# Nanobody swaps against 6-carboxy-5,6,7,8-tetrahydropterin synthase

Target, bacterial 6-carboxy-5,6,7,8-tetrahydropterin synthase: MYAVAVEREFIARHALGGDAPAAEQAPHAHAYRVECRVSGPRLDGQGYLVDLDRLAAALEAAIAGLRDRLLNELAEFRGVNPSLEHLARVVCARVRASGTVPEGCRLAVTAWESRQAWASFAEDG

Starting nanobody, numbered sequentially along the chain: DVQLQESGGGLVQAGGSLRLSCAASGSISDFNFVGWWRQAPGKEREFVARILLGTSIRLADSVKGRFTISIDSAENTLALQMNRLKPEDTAVYYCFALEGSLYWGQGTQVTVSS

All structures, and all judgments of whether a swap strengthened, weakened or maintained binding, came from computation rather than measurement.

## Trial 1: Phe33→Tyr

Phe33→Tyr, in the binder's CDR1, gave a large predicted loss. Phe33 had rested on the target's helical Ala57, Ala58, Ala61 and Ser98, and the variant could not be placed reliably. This mostly nonpolar patch may have accommodated the added hydroxyl poorly. The starting design remained the parent sequence.

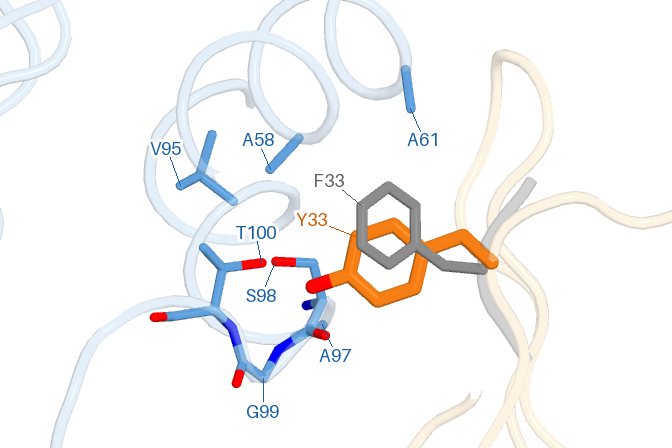
Phe33→Tyr laid onto the parent pose near target Ala58, Ala61 and Ser98, with the old side chain gray, the new one orange and target residues blue. Dashes in these pictures mark polar contacts in a single prediction; only those that persist from model to model count as bonds in the text.

## Trial 2: Leu52→Ser, Phe96→Tyr, Leu98→Phe

Predicted affinity decreased sharply with these swaps in CDR2 and CDR3. In the parent, Leu52 had packed against target Arg54 and Ala57, Phe96 against target Ala97 and Ser98, and Leu98 against target Ala61 and Arg94. No dependable pose emerged, so lost packing, added polarity and extra bulk could not be separated as causes.

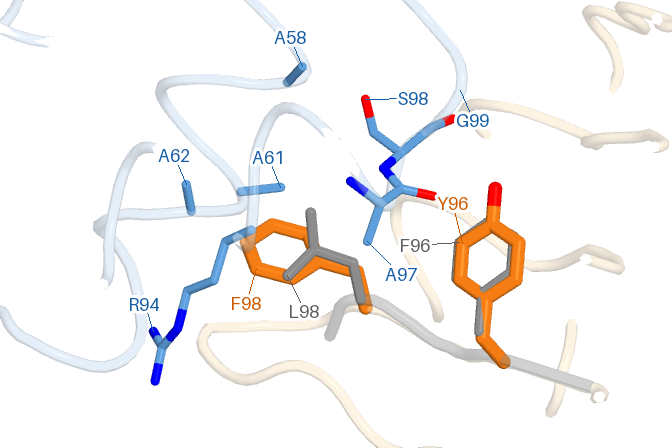
Leu98→Phe and Phe96→Tyr laid onto the parent pose near target Ala61, Arg94, Ala97 and Ser98.

## Trial 3: Leu98→Ile

Leu98→Ile alone was predicted to be very harmful. Leucine had fitted against target Ala61 and Arg94, whereas its isomer left the binding mode uncertain. Since both are equally large and nonpolar, the site was probably sensitive to shape, with isoleucine branching closer to the backbone.

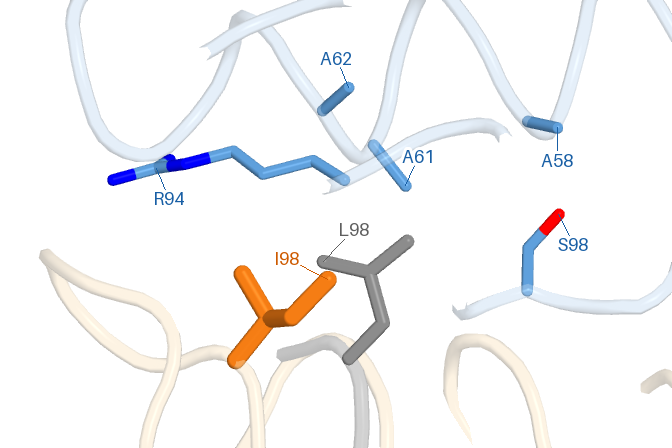
Leu98→Ile beside target Ala61, Ala62 and Arg94.

## Trial 4: Phe33→Ile, Arg50→Gln, Ser56→Val, Leu102→Val

These swaps, spread over all three CDRs, produced a large predicted loss. Gln50 removed a positive charge near target Arg54, but Val56 lacked the hydroxyl that had hydrogen-bonded to that arginine. Smaller side chains also replaced Phe33 on the alanine patch and Leu102 against target Arg94 and Ala97. Without a credible pose, no single swap could be blamed, and the parent was retained.

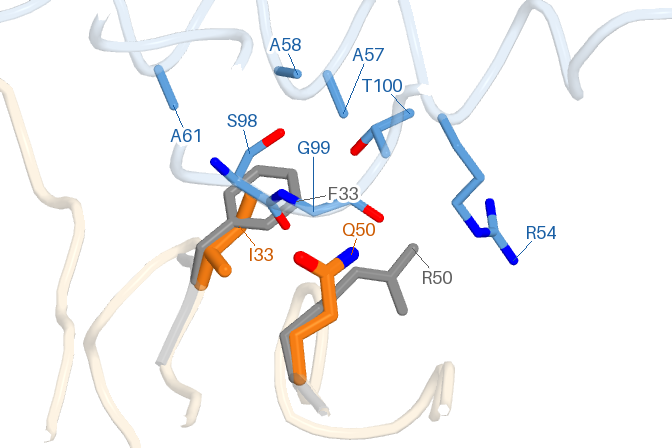
Phe33→Ile and Arg50→Gln laid onto the parent pose near target Arg54, Ala61 and Ser98.

## Trial 5: Leu52→Tyr

Leu52→Tyr in CDR2 brought a large predicted gain. Tyrosine packed against target Arg54 and Ala57, as leucine had, perhaps covering them better with its broad ring. Elsewhere, the binder's Gly100 gained a backbone hydrogen bond to target Ala61, while its Ser56 lost the bond to target Arg54. These modest changes did not fully explain the size of the gain. The variant became the parent sequence.

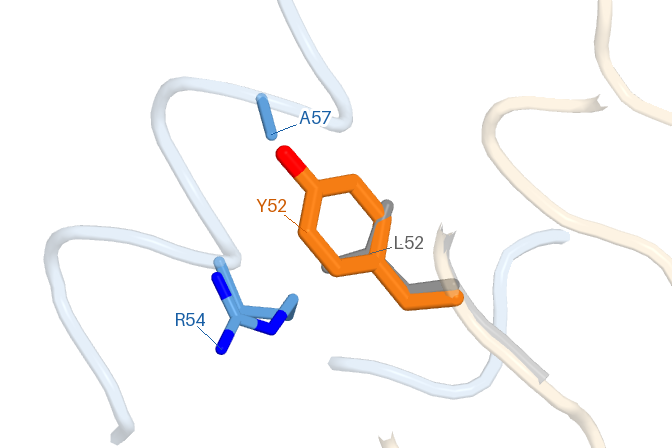
Leu52→Tyr beside target Arg54 and Ala57.

## Trial 6: Ser56→Asp, Arg58→Leu, Gly100→Asp

Predicted affinity increased with these CDR2 and CDR3 swaps. Ser56 had only grazed target Arg54, whereas Asp56 formed a salt bridge with it. Leu58 packed against target Gly99, replacing the arginine's hydrogen bond to that backbone. Asp100 kept the backbone bond to target Arg94 but lost those to target Ala61 and Gly65.

The binder's Asp1 also paired with target Arg78, and its Phe47 and Arg50 engaged target Ser98, although Phe33, Tyr52 and Phe96 each lost some packing. A more negative binder plausibly suited this arginine-rich surface, but no swap was isolated. All three were carried forward.

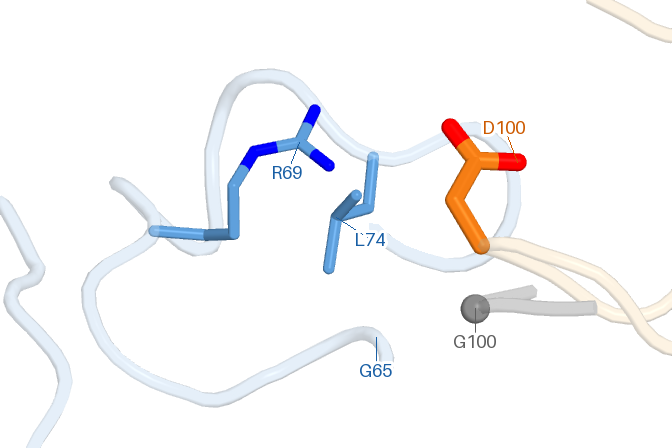
Gly100→Asp near target Gly65, Arg69 and Leu74, with the old binder laid onto the new pose.

## Trial 7: Phe33→Ile, Tyr52→Leu, Leu53→Asn, Glu99→Ala

This combination across the three CDRs was predicted to be helpful. Ile33 kept contact with target Ala61 and Ser98 but gave up Ala58, which the restored Leu52 now covered along with Ala57. The binder's position 53 had no lasting contact before or after, and its position 99 still only brushed target Gly65.

New hydrogen bonds linked binder Asn32 to the backbone of target Ala61, and binder Arg50 to target Thr100. The loops may have settled more favorably together, and the result showed that Ile33, also present in trial 4, could be tolerated. This variant became the parent sequence.

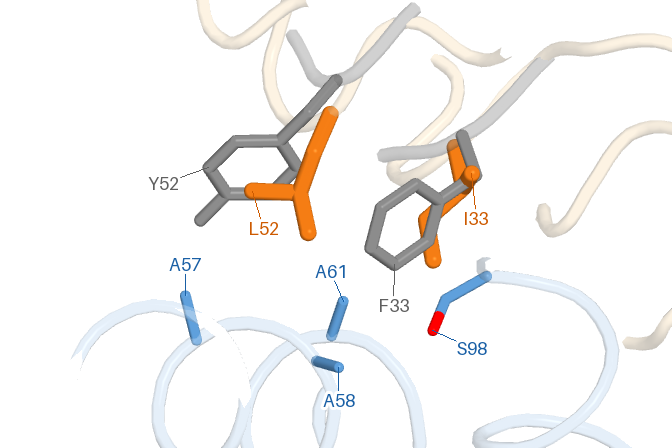
Phe33→Ile and Tyr52→Leu beside target Ala57, Ala58, Ala61 and Ser98.

## Trial 8: Ser29→Thr, Phe31→Ala, Thr55→Val

These CDR1 and CDR2 swaps were predicted to be harmless, though they offered no advantage. None of the positions touched the target consistently with either side chain, which probably explained the tolerance. Binder Asn32 lost its hydrogen bond to target Ala61 at no evident cost. The parent was kept.

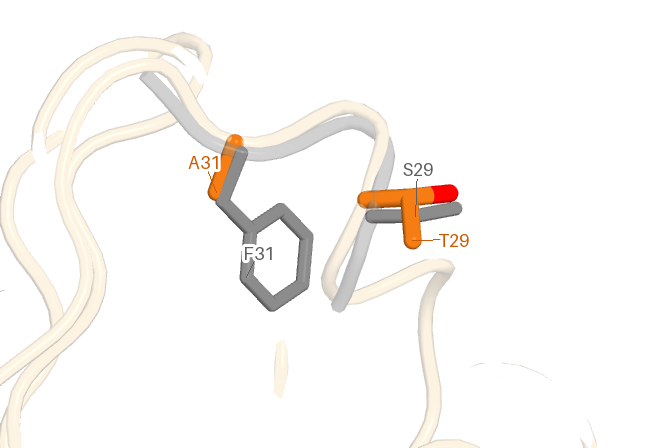
Ser29→Thr and Phe31→Ala, with no target residue near enough to be drawn.

## Trial 9: Phe96→Met, Leu98→Lys, Leu102→Met, Tyr103→Trp

A large predicted loss followed these CDR3 swaps. In the parent, Phe96 had contacted target Ala97, Leu102 had covered target Ala93, Arg94 and Ala97, and Tyr103 had rested on target Ala75. Lys98 put a positive charge where leucine had met target Arg94, making repulsion a possible contributor. The variant had no reliable pose in which to check this.

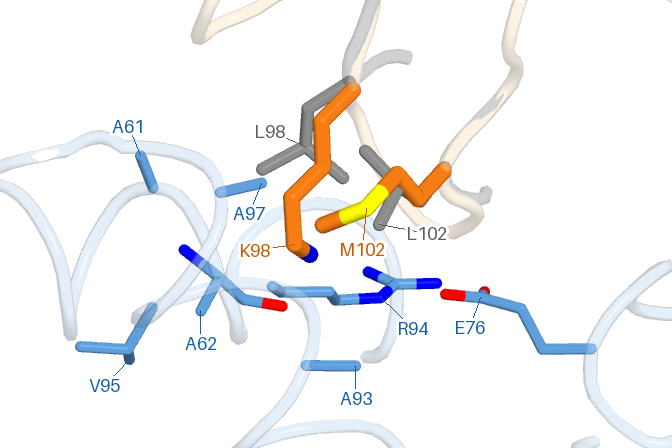
Leu98→Lys and Leu102→Met laid onto the parent pose near target Ala61, Ala93, Arg94 and Ala97.

## Trial 10: Ile33→Tyr, Leu98→Tyr, Asp100→Gly, Leu102→Tyr

Introducing three tyrosines and restoring Gly100 decreased predicted affinity greatly. By this stage the parent's Asp100 formed a salt bridge with target Arg69 and packed against target Leu74, neither of which a glycine could reproduce with no side chain. The tyrosines may also have crowded sites that had held compact aliphatic residues, although the complex was too uncertain to show it.

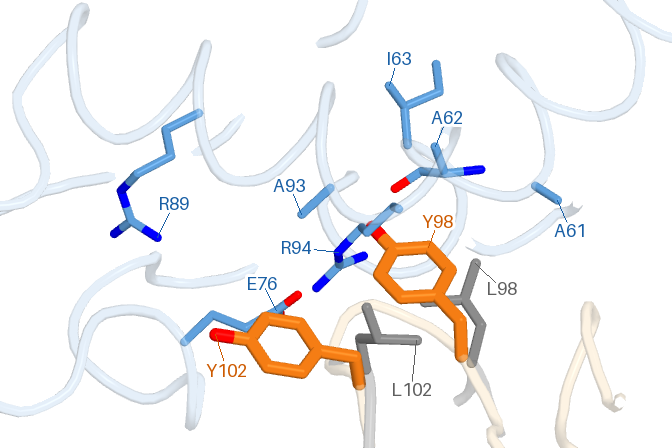
Leu102→Tyr and Leu98→Tyr laid onto the parent pose near target Ala61, Glu76, Ala93 and Arg94.

## Trial 11: Leu52→Val, Leu98→Met, Leu102→Phe

Exchanging these leucines for other hydrophobic residues was predicted to be strongly harmful. Val52 lost target Ala57 and Ala58 and only skimmed Ala61. Met98 kept target Arg94 but shifted from Ala61 to Ala62, while Phe102 kept target Ala97 but traded Ala93 and Arg94 for packing on Glu76.

Binder Asn32 and Ser101 also lost their hydrogen bonds to target Ala61 and Glu76, respectively, although binder Ala99 gained a backbone bond to target Arg94. Hydrophobicity alone apparently did not preserve the fit.

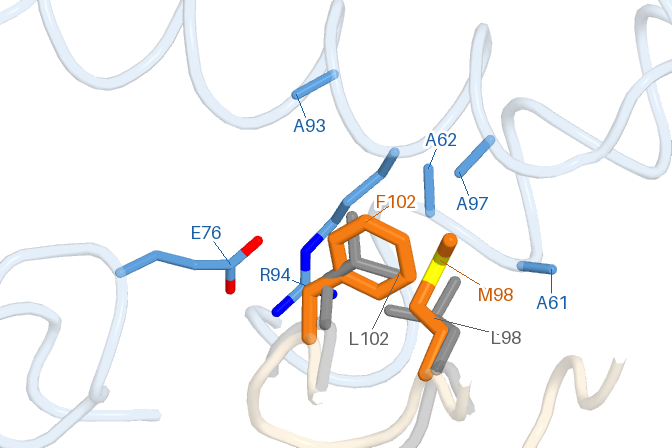
Leu102→Phe and Leu98→Met beside target Ala61, Ala62, Glu76, Arg94 and Ala97.

## Trial 12: Ile33→Thr, Asp100→Glu, Leu102→Arg, Tyr103→Phe

These CDR1 and CDR3 swaps caused a large predicted loss. Thr33 added polarity next to target Ala61, and Arg102 introduced a like charge where leucine had packed against target Arg94. Glu100 lengthened the acid that had paired with target Arg69, and Phe103 dropped a hydroxyl from the ring on target Ala75. No trustworthy pose was obtained, so their individual effects remained unknown.

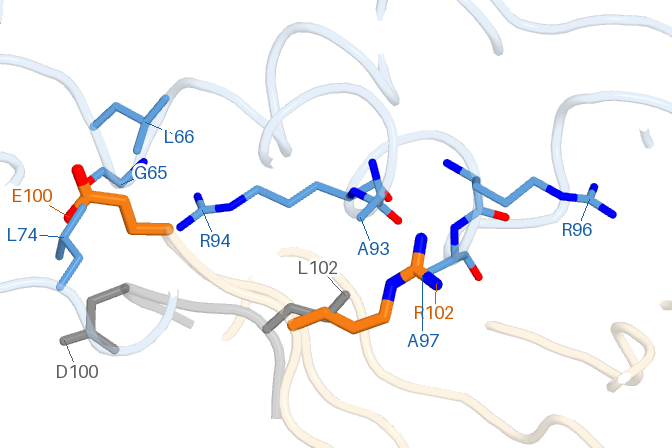
Leu102→Arg and Asp100→Glu laid onto the parent pose near target Leu74, Arg94 and Ala97.

## Trial 13: Leu58→Tyr, Leu98→Lys, Asp100→Gln, Leu102→Gln

Predicted affinity fell steeply with this set. Leu58 had made only glancing contacts, but the CDR3 swaps removed the charge facing target Arg69 and made both leucine sites flanking target Arg94 polar. Those changes seemed the likelier cause, though the variant's placement was unresolved.

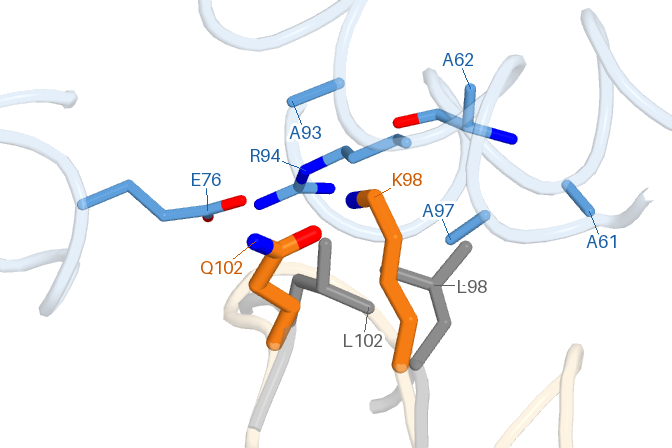
Leu102→Gln and Leu98→Lys laid onto the parent pose near target Ala61, Ala93, Arg94 and Ala97.

## Trial 14: Ile33→Met, Leu98→Ala, Ser101→Leu

The combined result of these swaps was a large predicted loss. Met33 retained target Ser98 but lost Ala61, and Ala98 made no stable contact, presumably being too short. Leu101 packed against target Ala75 and Glu76 but lacked the serine's hydrogen bonds to them. Binder Asp100 and Tyr103 also lost their packing on target Leu74 and Ala75, respectively, suggesting a general loosening of CDR3.

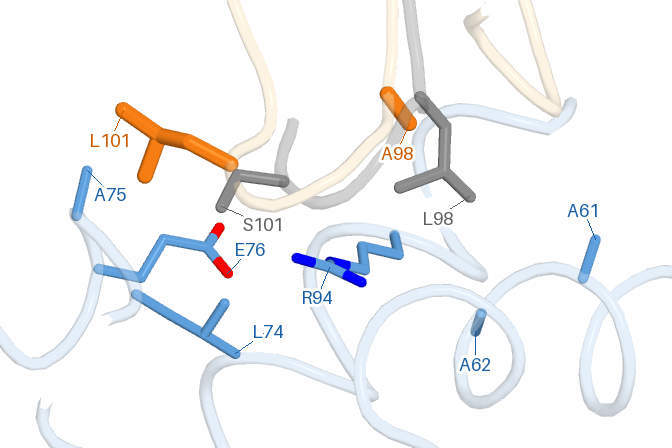
Ser101→Leu and Leu98→Ala beside target Ala61, Ala75, Glu76 and Arg94.

## Trial 15: Phe31→Ala, Asn32→Phe, Ala99→Lys

Predicted affinity was essentially unchanged by these swaps. Phe32 exchanged the asparagine's hydrogen bond to target Ala61 for wider packing over Ala61, Ala64 and Gly65, possibly an even trade. Binder position 31 stayed clear of the target, Lys99 only grazed target Gly65 and Arg94, and Tyr103 lost contact with target Ala75. The swaps were not adopted.

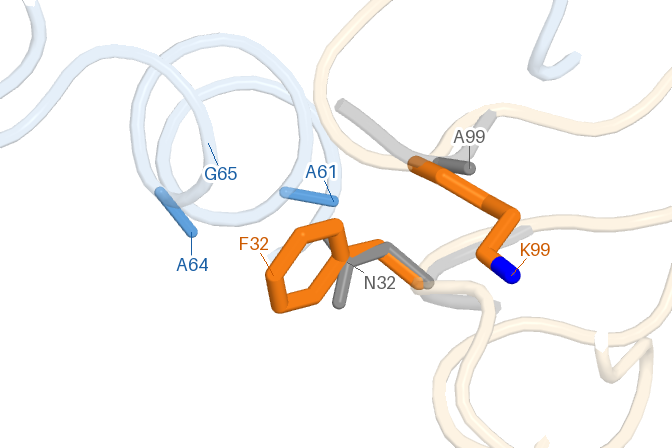
Asn32→Phe and Ala99→Lys near target Ala61, Ala64 and Gly65.

## Trial 16: Leu58→Phe

Leu58→Phe in CDR2 was predicted to be neutral. The ring packed against target Arg54 and Gly99, which leucine had touched only lightly. However, binder Asp56 and Ile57 lost their polar links to target Arg54, and binder Arg50 lost its bond to target Thr100. Better packing may have offset these losses, and the parent was retained.

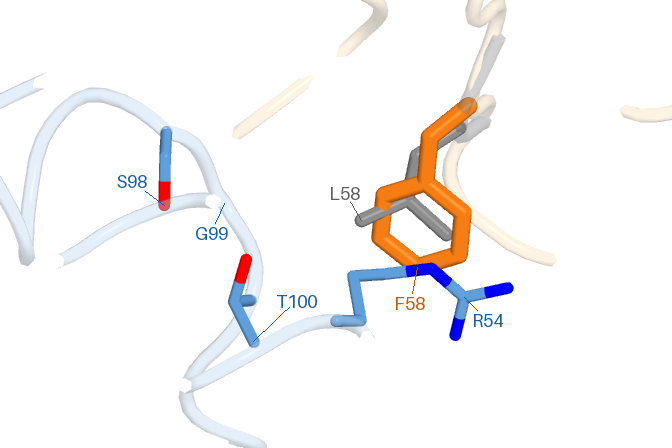
Leu58→Phe beside target Arg54, Ser98, Gly99 and Thr100.

## Trial 17: Leu58→Ile, Leu98→Phe, Ser101→Lys

Together these swaps were predicted to be very harmful. Ile58 packed against target Arg54 and Thr100, and Phe98 added target Ala97 and Ser98 to leucine's contacts. Lys101, however, lost the serine's hydrogen bonds and formed no salt bridge with target Glu76. Binder Asp1, Asn32 and Phe47 also lost interactions, so the larger side chains may have displaced the binder despite their extra packing.

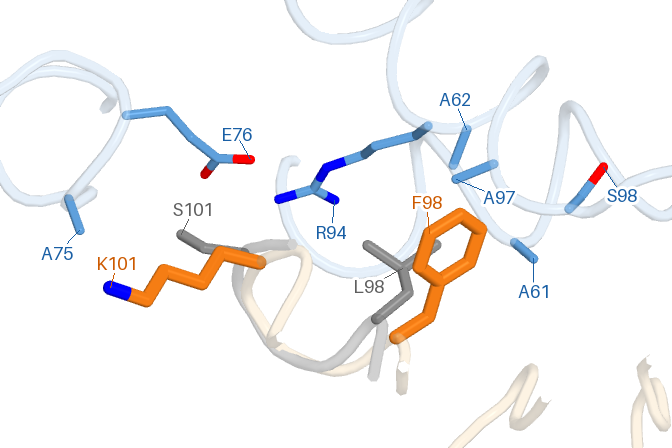
Leu98→Phe and Ser101→Lys beside target Ala61, Ala75, Glu76, Arg94 and Ala97.

## Trial 18: Asn32→Trp, Leu98→Glu, Asp100→Arg, Ser101→Ile

These CDR1 and CDR3 swaps gave a large predicted loss. Arg100 reversed the charge facing target Arg69, Glu98 replaced nonpolar packing with an acid, and Ile101 removed the hydroxyl beside target Glu76. Trp32 added bulk near target Ala61. The complex could not be modelled with confidence, leaving the cause unassigned.

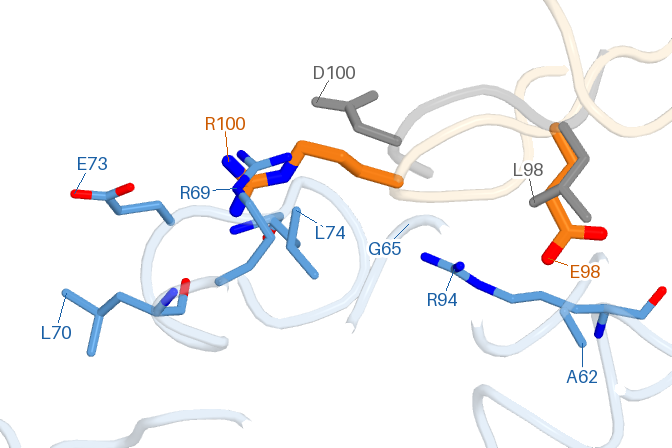
Asp100→Arg and Leu98→Glu laid onto the parent pose near target Ala62, Arg69, Leu74 and Arg94.

## Final design

The best design was that of trial 7: DVQLQESGGGLVQAGGSLRLSCAASGSISDFNIVGWWRQAPGKEREFVARILNGTDILLADSVKGRFTISIDSAENTLALQMNRLKPEDTAVYYCFALADSLYWGQGTQVTVSS

It carried Phe33→Ile, Leu53→Asn, Ser56→Asp, Arg58→Leu, Glu99→Ala and Gly100→Asp, with position 52 back at leucine. Its interface was modelled confidently and represented a large predicted gain over the start.

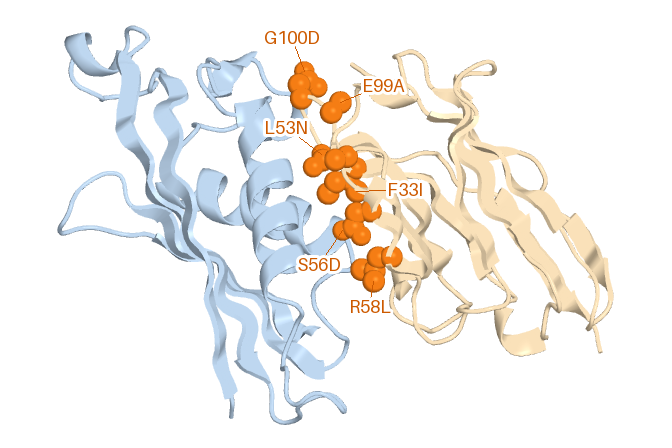
The final complex, with the target pale blue, the binder pale orange and side chains that differ from the start as orange spheres.

## What the predictions favored

The predictions favored close-fitting nonpolar side chains on the target's alanine-rich helices. In the binder, these were Ile or Phe at 33, Leu or Tyr at 52, and leucines at 98 and 102 against target Arg94. Binder Trp37, Phe47 and Phe96 covered the target stretch from Arg96 to Gly99.

Around this core, the favored design paired binder Asp56 with target Arg54, Asp100 with target Arg69, and Asp1 with target Arg78. Its small Ser101 hydrogen-bonded to target Ala75 and Glu76. Binder positions 29, 31, 32, 55, 58 and 99 accepted some variation.

The clearest swaps to avoid were Phe33→Tyr and Leu98→Ile, each predicted to be very harmful alone. Every variant that replaced Leu98, Asp100, Ser101 or Leu102 showed a large predicted loss, although the last three were changed only in combination. The predictions thus favored preserving the shape and polar contacts of CDR3 over adding bulk or positive charge at those positions.